Minibinder variants against a RelE/ParE family toxin

The target is a type II toxin-antitoxin system RelE/ParE family toxin.

Target sequence: MKVIALPEVREYLMELIQILYKKEYFGFEENAQKYVEELIFDIKNNLPLKLNKPAPPYFDRYGKKMLYATFRKNKATQWYVFFNVYQKDGEMIFIIRYISNNHVTAQYL

Starting binder, the first reference: GPEPEDFGDDPARTALNIDDYTRDQYDSGADKKYVRSFAERAVKYLQNQYKKLKKEGDEEEAAWLEIALSGIQEVLEELSQ

All structures and binding outcomes described here are computed predictions, not measurements.

Design 1. With binder Arg13 changed to Glu and Glu74 to Asp, interaction with the target is predicted to be favoured. In helix 1, Arg13 only grazes target Asn102 and His103, and Glu13 grazes just Asn102. In helix 3, the shorter Asp74 keeps the salt bridge to target Lys53, while binder Ser70 gains a backbone hydrogen bond to that lysine. Neither edit can be credited alone, and both pass into the new reference.

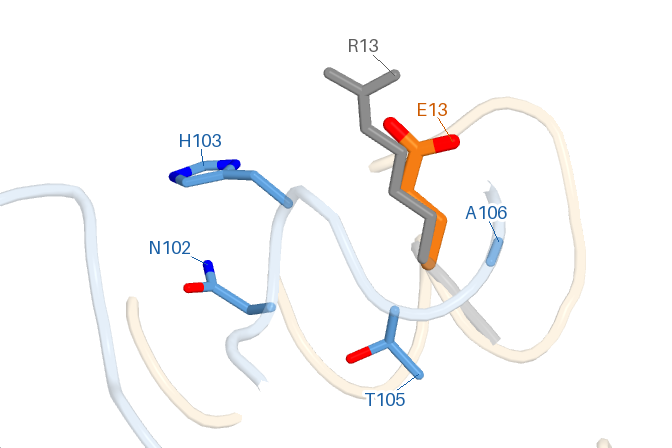
Arg13 to Glu near target Asn102, His103 and Thr105, with the old side chain gray, the new one orange and target residues blue. Here and below, any dashes link polar atoms that lie close in one sampled model; some don't hold up in repeat predictions, and the text doesn't count them.

Design 2. In the Leu16 to Thr variant, modelled recognition of the target is poorer. This helix 1 leucine lies against target Tyr80, Asn102 and Thr105. Threonine instead hydrogen-bonds to Asn102 and touches target His103, and binder Asn17 loses its own bond to Asn102. The new polar contact apparently cannot replace the leucine's nonpolar packing.

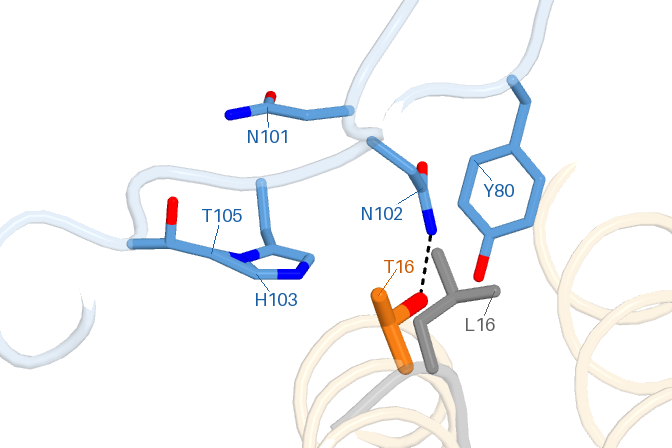
Leu16 to Thr, with target Tyr80, Asn102, His103 and Thr105.

Design 3. In silico, Trp64 to Gln should sharply lower affinity for the target. From helix 3, the tryptophan spreads across target Phe59, Tyr80, Phe82, Ser100 and Thr105. The glutamine variant cannot be placed reliably on the target, so its contacts are unknown. A flexible amide is probably a poor match for this largely aromatic surface.

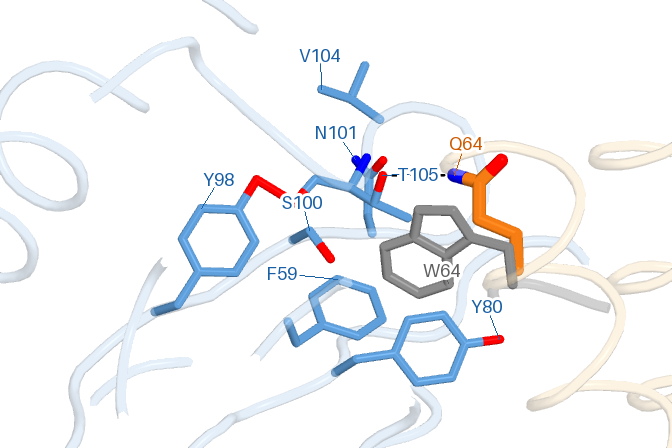
Trp64 to Gln, with target Phe59, Tyr80, Ser100 and Thr105.

Design 4. Asp10 to Asn together with Trp64 to Phe gives what is expected to be a worse binder. Binder loop residue 10 merely trades a glancing contact with target Ala106 for one with His103. Phe64 keeps target Phe59 and Ser100 and adds Val104, but leaves Tyr80, Phe82 and Thr105. Among other shifts, binder Asp19 loses its hydrogen bonds to target Gln78 and Tyr80. The effects of the two edits cannot be separated.

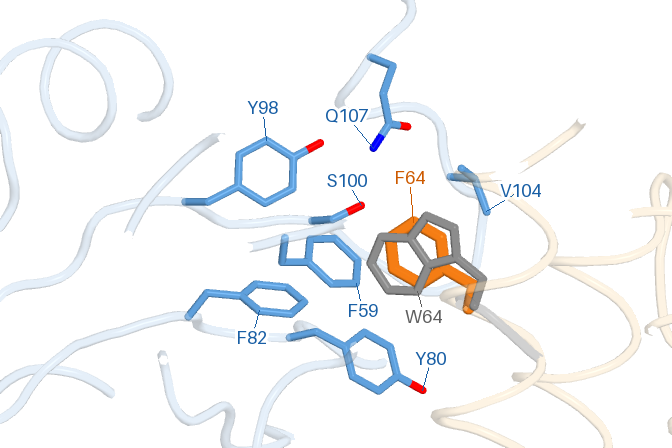
Trp64 to Phe, with target Phe59, Tyr80, Phe82, Ser100 and Val104.

Design 5. With Leu16 changed to Ser and Glu60 to Leu, interaction is predicted to be strongly disfavoured. Ser16 hydrogen-bonds to target Asn102 but gives up the leucine's packing, and binder Asn17 and Asp19 lose their hydrogen bonds to the target. In helix 3, Leu60 still rests on target Tyr58 but cannot hydrogen-bond to it. The resemblance to design 2 suggests a cost at position 16, though either edit may contribute.

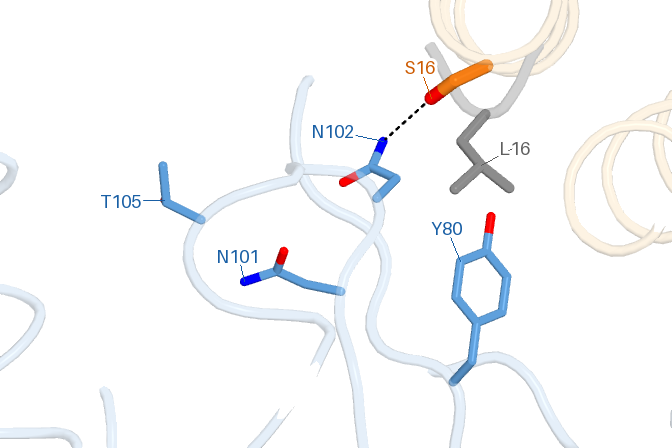
Leu16 to Ser, with target Tyr80, Asn102 and Thr105.

Design 6. In the Asn17 to Asp variant, predicted recognition is intact. Both the amide and the similarly sized carboxylate hydrogen-bond from helix 1 to target Asn102, which may be why the added charge makes little difference. The reference keeps Asn17.

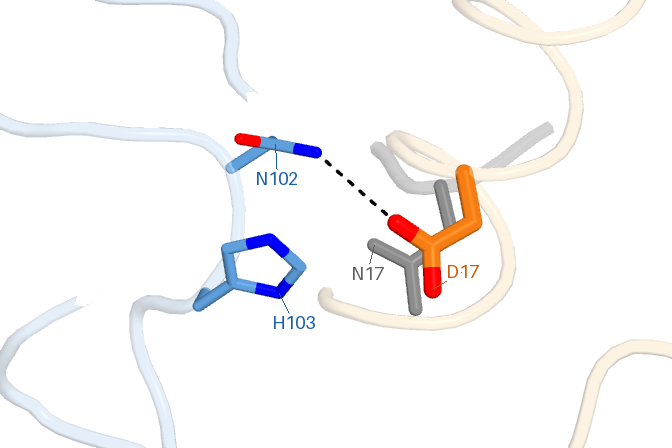
Asn17 to Asp beside target Asn102 and His103.

Design 7. In silico, Asp24 to Trp should leave affinity about the same. The helix 1 aspartate forms a salt bridge with target Arg72, whereas tryptophan lies against both Arg72 and Lys75. Contact between the ring and these long, positively charged side chains may offset the lost ion pair. The edit is not carried forward.

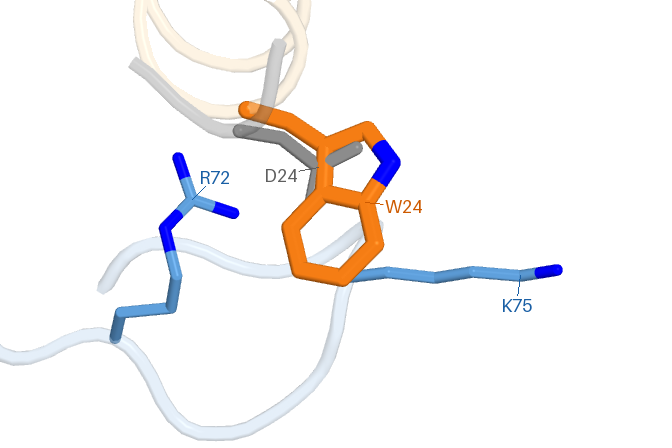
Asp24 to Trp beside target Arg72 and Lys75.

Design 8. Trp64 to Tyr is predicted to make a worse binder. Tyrosine stays on target Phe59, touches Val104 and hydrogen-bonds to Ser100, but lacks the tryptophan's contacts with Tyr80, Phe82 and Thr105. Binder Asp10 gains a hydrogen bond to Thr105. In this reference, the added polar bonds seem not to repay the altered fit, and the hydroxyl may be costly to bury.

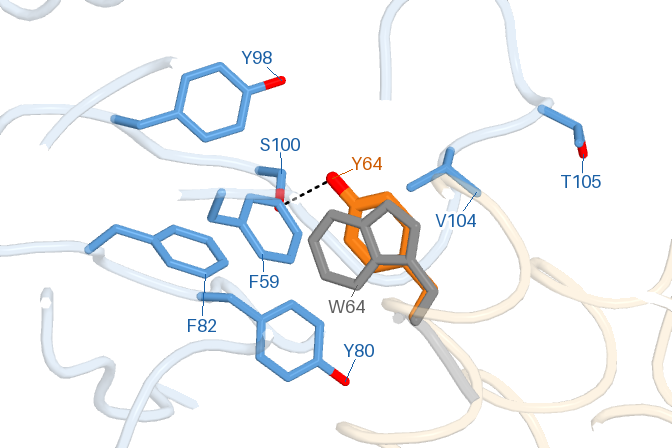
Trp64 to Tyr, with target Phe59, Tyr80, Phe82, Ser100 and Val104.

Design 9. With Gly71 changed to Trp, interaction is expected to be disfavoured. The helix 3 glycine hardly reaches target Lys53, while tryptophan meets Leu51, Lys53, Tyr68 and Thr70 and hydrogen-bonds to Tyr68. Over in helix 1, however, binder Asp19 loses its bonds to target Gln78 and Tyr80, and binder Asp20 leaves target Ala76. The added bulk may shift how the whole binder sits.

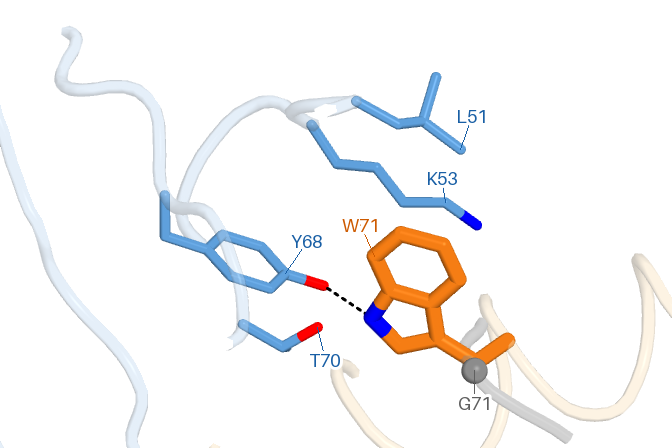
Gly71 to Trp among target Leu51, Lys53, Tyr68 and Thr70.

Design 10. In the variant combining Asp19 to Met and Arg23 to Lys, computed recognition is far poorer. In helix 1 of the reference, Asp19 hydrogen-bonds to target Gln78 and Tyr80, and Arg23 leans on target Arg72. Methionine cannot reproduce a carboxylate's bonding, but with paired edits and no trustworthy bound structure, the cause remains open.

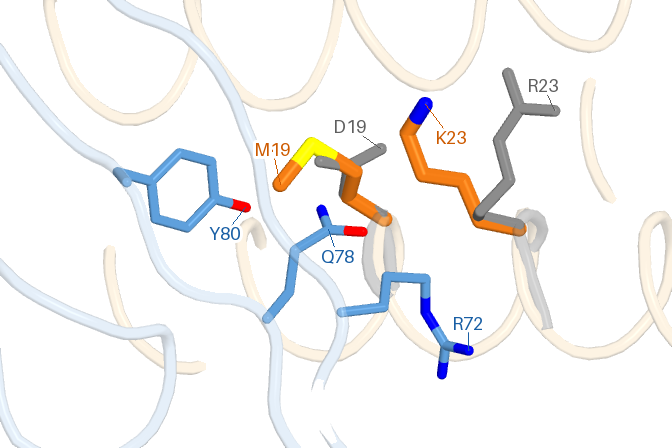
Asp19 to Met and Arg23 to Lys, laid onto the reference pose near target Arg72, Gln78 and Tyr80.

Design 11. In silico, Glu61 to Ser should raise affinity for the target. Neither side chain at this helix 3 position makes a lasting contact with the target, so the contacts do not explain the gain. Ser61 joins Glu13 and Asp74 in the new reference.

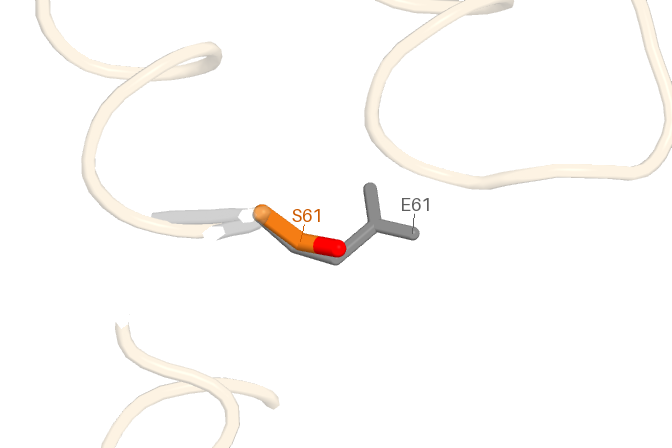
Glu61 to Ser, with no target residue close enough to be drawn.

Design 12. Asp20 to Ile is predicted to make a better binder. This helix 1 position keeps a backbone hydrogen bond to target Arg72 but gives up the salt bridge, and its packing moves from target Ala76 and Gln78 to Gln78 and Asn102. Binder Asp19 loses its bonds to target Gln78 and Tyr80, so these appear dispensable here. A branched nonpolar side chain may be easier to bury at this site than a charge. This design becomes the reference.

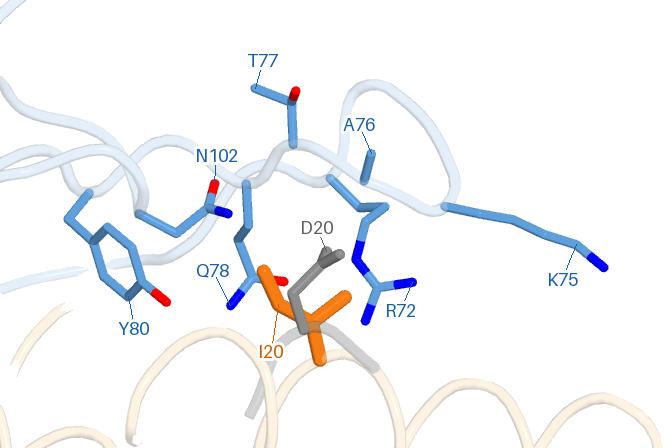
Asp20 to Ile, with target Arg72, Ala76, Gln78 and Asn102.

Design 13. With Glu13 changed to Tyr, modelled interaction is disfavoured. In the current reference, Glu13 touches target His103 and hydrogen-bonds to Thr105. Tyrosine keeps only the His103 contact. The missing bond may account for the decline, which comes despite a new salt bridge between binder Asp27 and target Arg72.

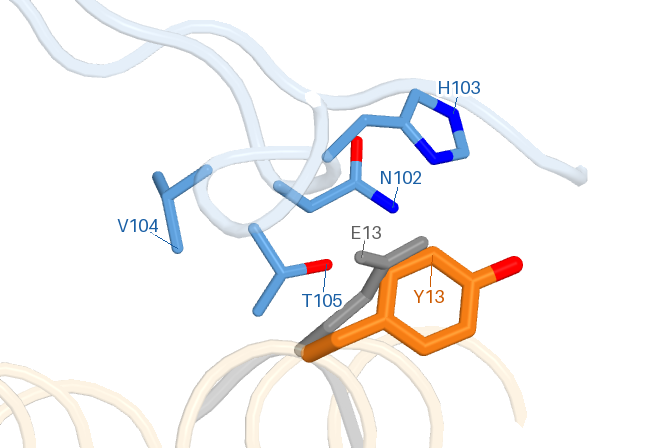
Glu13 to Tyr near target His103 and Thr105.

Design 14. In the Leu16 to Glu variant, predicted recognition is much poorer. Where leucine simply rests against target Tyr80 and Asn102, glutamate contacts and hydrogen-bonds to both, and to His103. Binder Ile20 and Trp64 gain contacts, while binder Asp10, Glu13 and Asn17 lose some. As with threonine and serine, the likely lesson is that this site prefers a nonpolar side chain, even when hydrogen bonds are available.

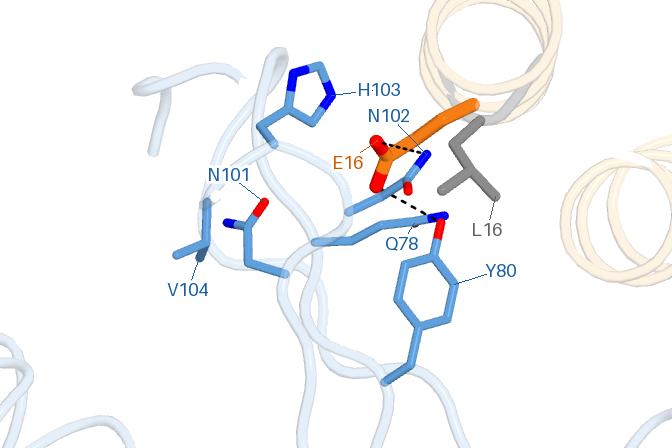
Leu16 to Glu, with target Tyr80, Asn102 and His103.

Design 15. In silico, Glu60 to Lys should not appreciably alter affinity. Lysine loses the hydrogen bond to target Tyr58 but still lies against it, suggesting that neither the bond nor the negative charge is essential. That also points toward Ser16 as a liability in design 5, without clearing Leu60. The reference keeps Glu60.

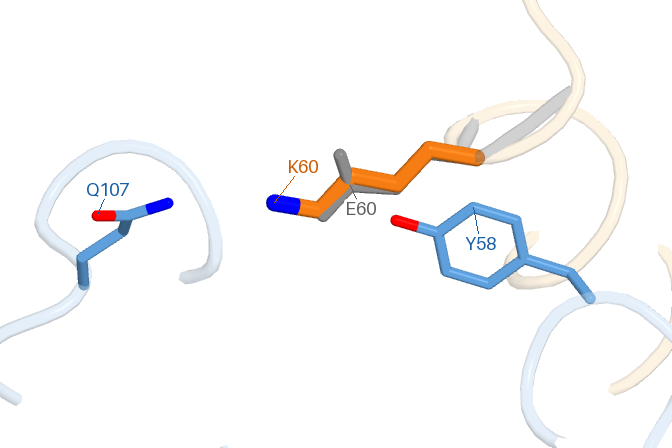
Glu60 to Lys, with target Tyr58 and Gln107.

Design 16. Glu13 to Met together with Ile20 to Asp is expected to give a far worse binder. Met13 touches target His103 and Val104 but lacks the bond to Thr105. Asp20 recovers the salt bridge to target Arg72 while losing Asn102, and binder Asp19 regains its hydrogen bonds. Designs 12 and 13 suggest that both edits cost something, although their shares are unknown.

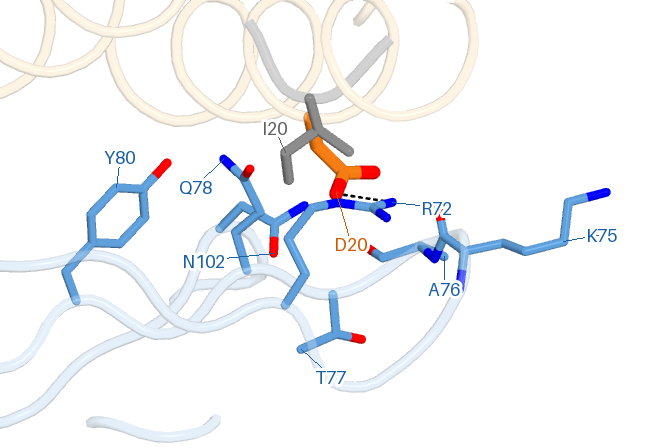
Ile20 to Asp, with target Arg72, Ala76, Gln78 and Asn102.

Design 17. With Trp64 changed to Phe on its own, interaction is predicted to be essentially unaffected. Phenylalanine holds target Phe59 and Ser100 while dropping Tyr80, Phe82 and Val104, so a smaller nonpolar ring seems sufficient here. The contrast with design 4 could reflect either its Asn10 or its earlier reference. Trp64 stays.

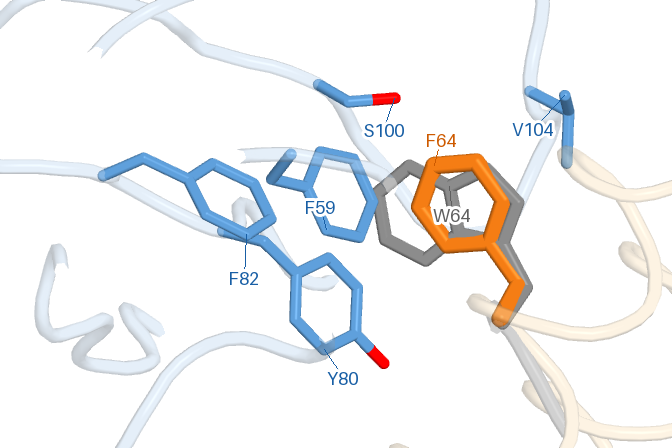
Trp64 to Phe among target Phe59, Tyr80, Phe82, Ser100 and Val104.

Design 18. In the Asp10 to Gln variant, modelled recognition is about the same. The loop aspartate touches target Thr105, whereas glutamine finds no steady partner, and binder Glu13 loses its bond to Thr105. That bond alone is therefore unlikely to explain design 13. The reference keeps Asp10.

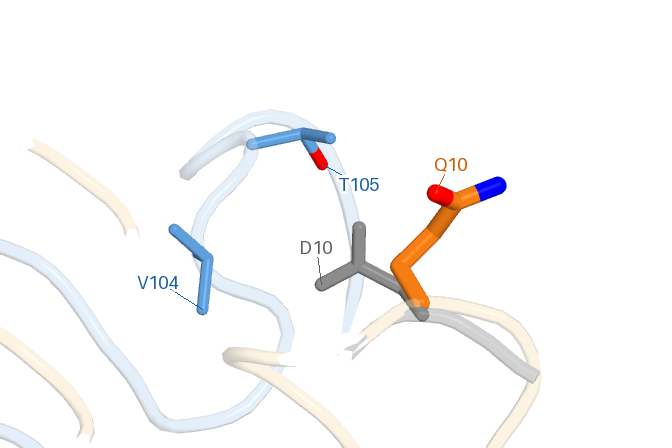
Asp10 to Gln near target Val104 and Thr105.

Design 19. In silico, Asp74 to Trp should greatly lower affinity. The aspartate's salt bridge to target Lys53 gives way to a glancing contact from a bulky, uncharged ring. Since both Glu and Asp form that bridge, the loss of charge pairing is a plausible cause.

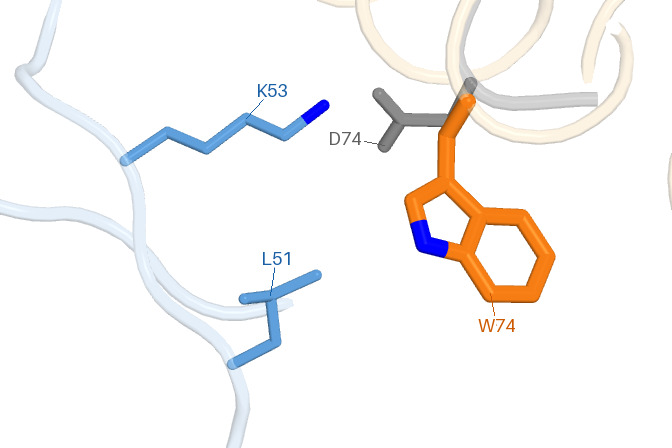
Asp74 to Trp beside target Leu51 and Lys53.

The best overall is design 12, which carries Arg13 to Glu, Asp20 to Ile, Glu61 to Ser and Glu74 to Asp. It is predicted to bind far better than the starting binder, and its interface is modelled with confidence.

Final sequence: GPEPEDFGDDPAETALNIDIYTRDQYDSGADKKYVRSFAERAVKYLQNQYKKLKKEGDEESAAWLEIALSGIQDVLEELSQ

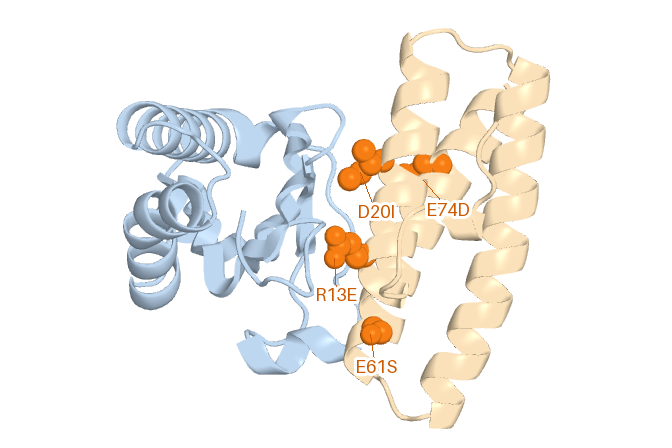
The whole final complex, with the target pale blue, the binder pale orange and side chains that differ from the start as orange spheres.

On binder helix 3, the predictions favour a hydrophobic aromatic ring at position 64, facing the target patch around Phe59. Trp serves, as does Phe in the final background, while Tyr and especially Gln fare worse in an earlier one. Binder Ala63 and Ile67 also pack around this patch, although neither is varied. An acidic residue at 74 pairs with target Lys53, supported by binder Ser70, and Ser is preferred to Glu at 61 for no visible reason.

On helix 1, the predictions favour nonpolar Leu16 against target Tyr80 and Asn102, Ile20 against target Gln78 and Asn102, and Glu13 beside target His103 and Thr105. Binder positions 10, 17, 24 and 60 each tolerate the one edit tested there alone. The changes to avoid are polar side chains at 16, Tyr at 13 and Trp at 71 or 74, and replacing Asp19 and Arg23 together calls for caution. Extra hydrogen bonds or salt bridges do not by themselves signal better predicted binding to this target.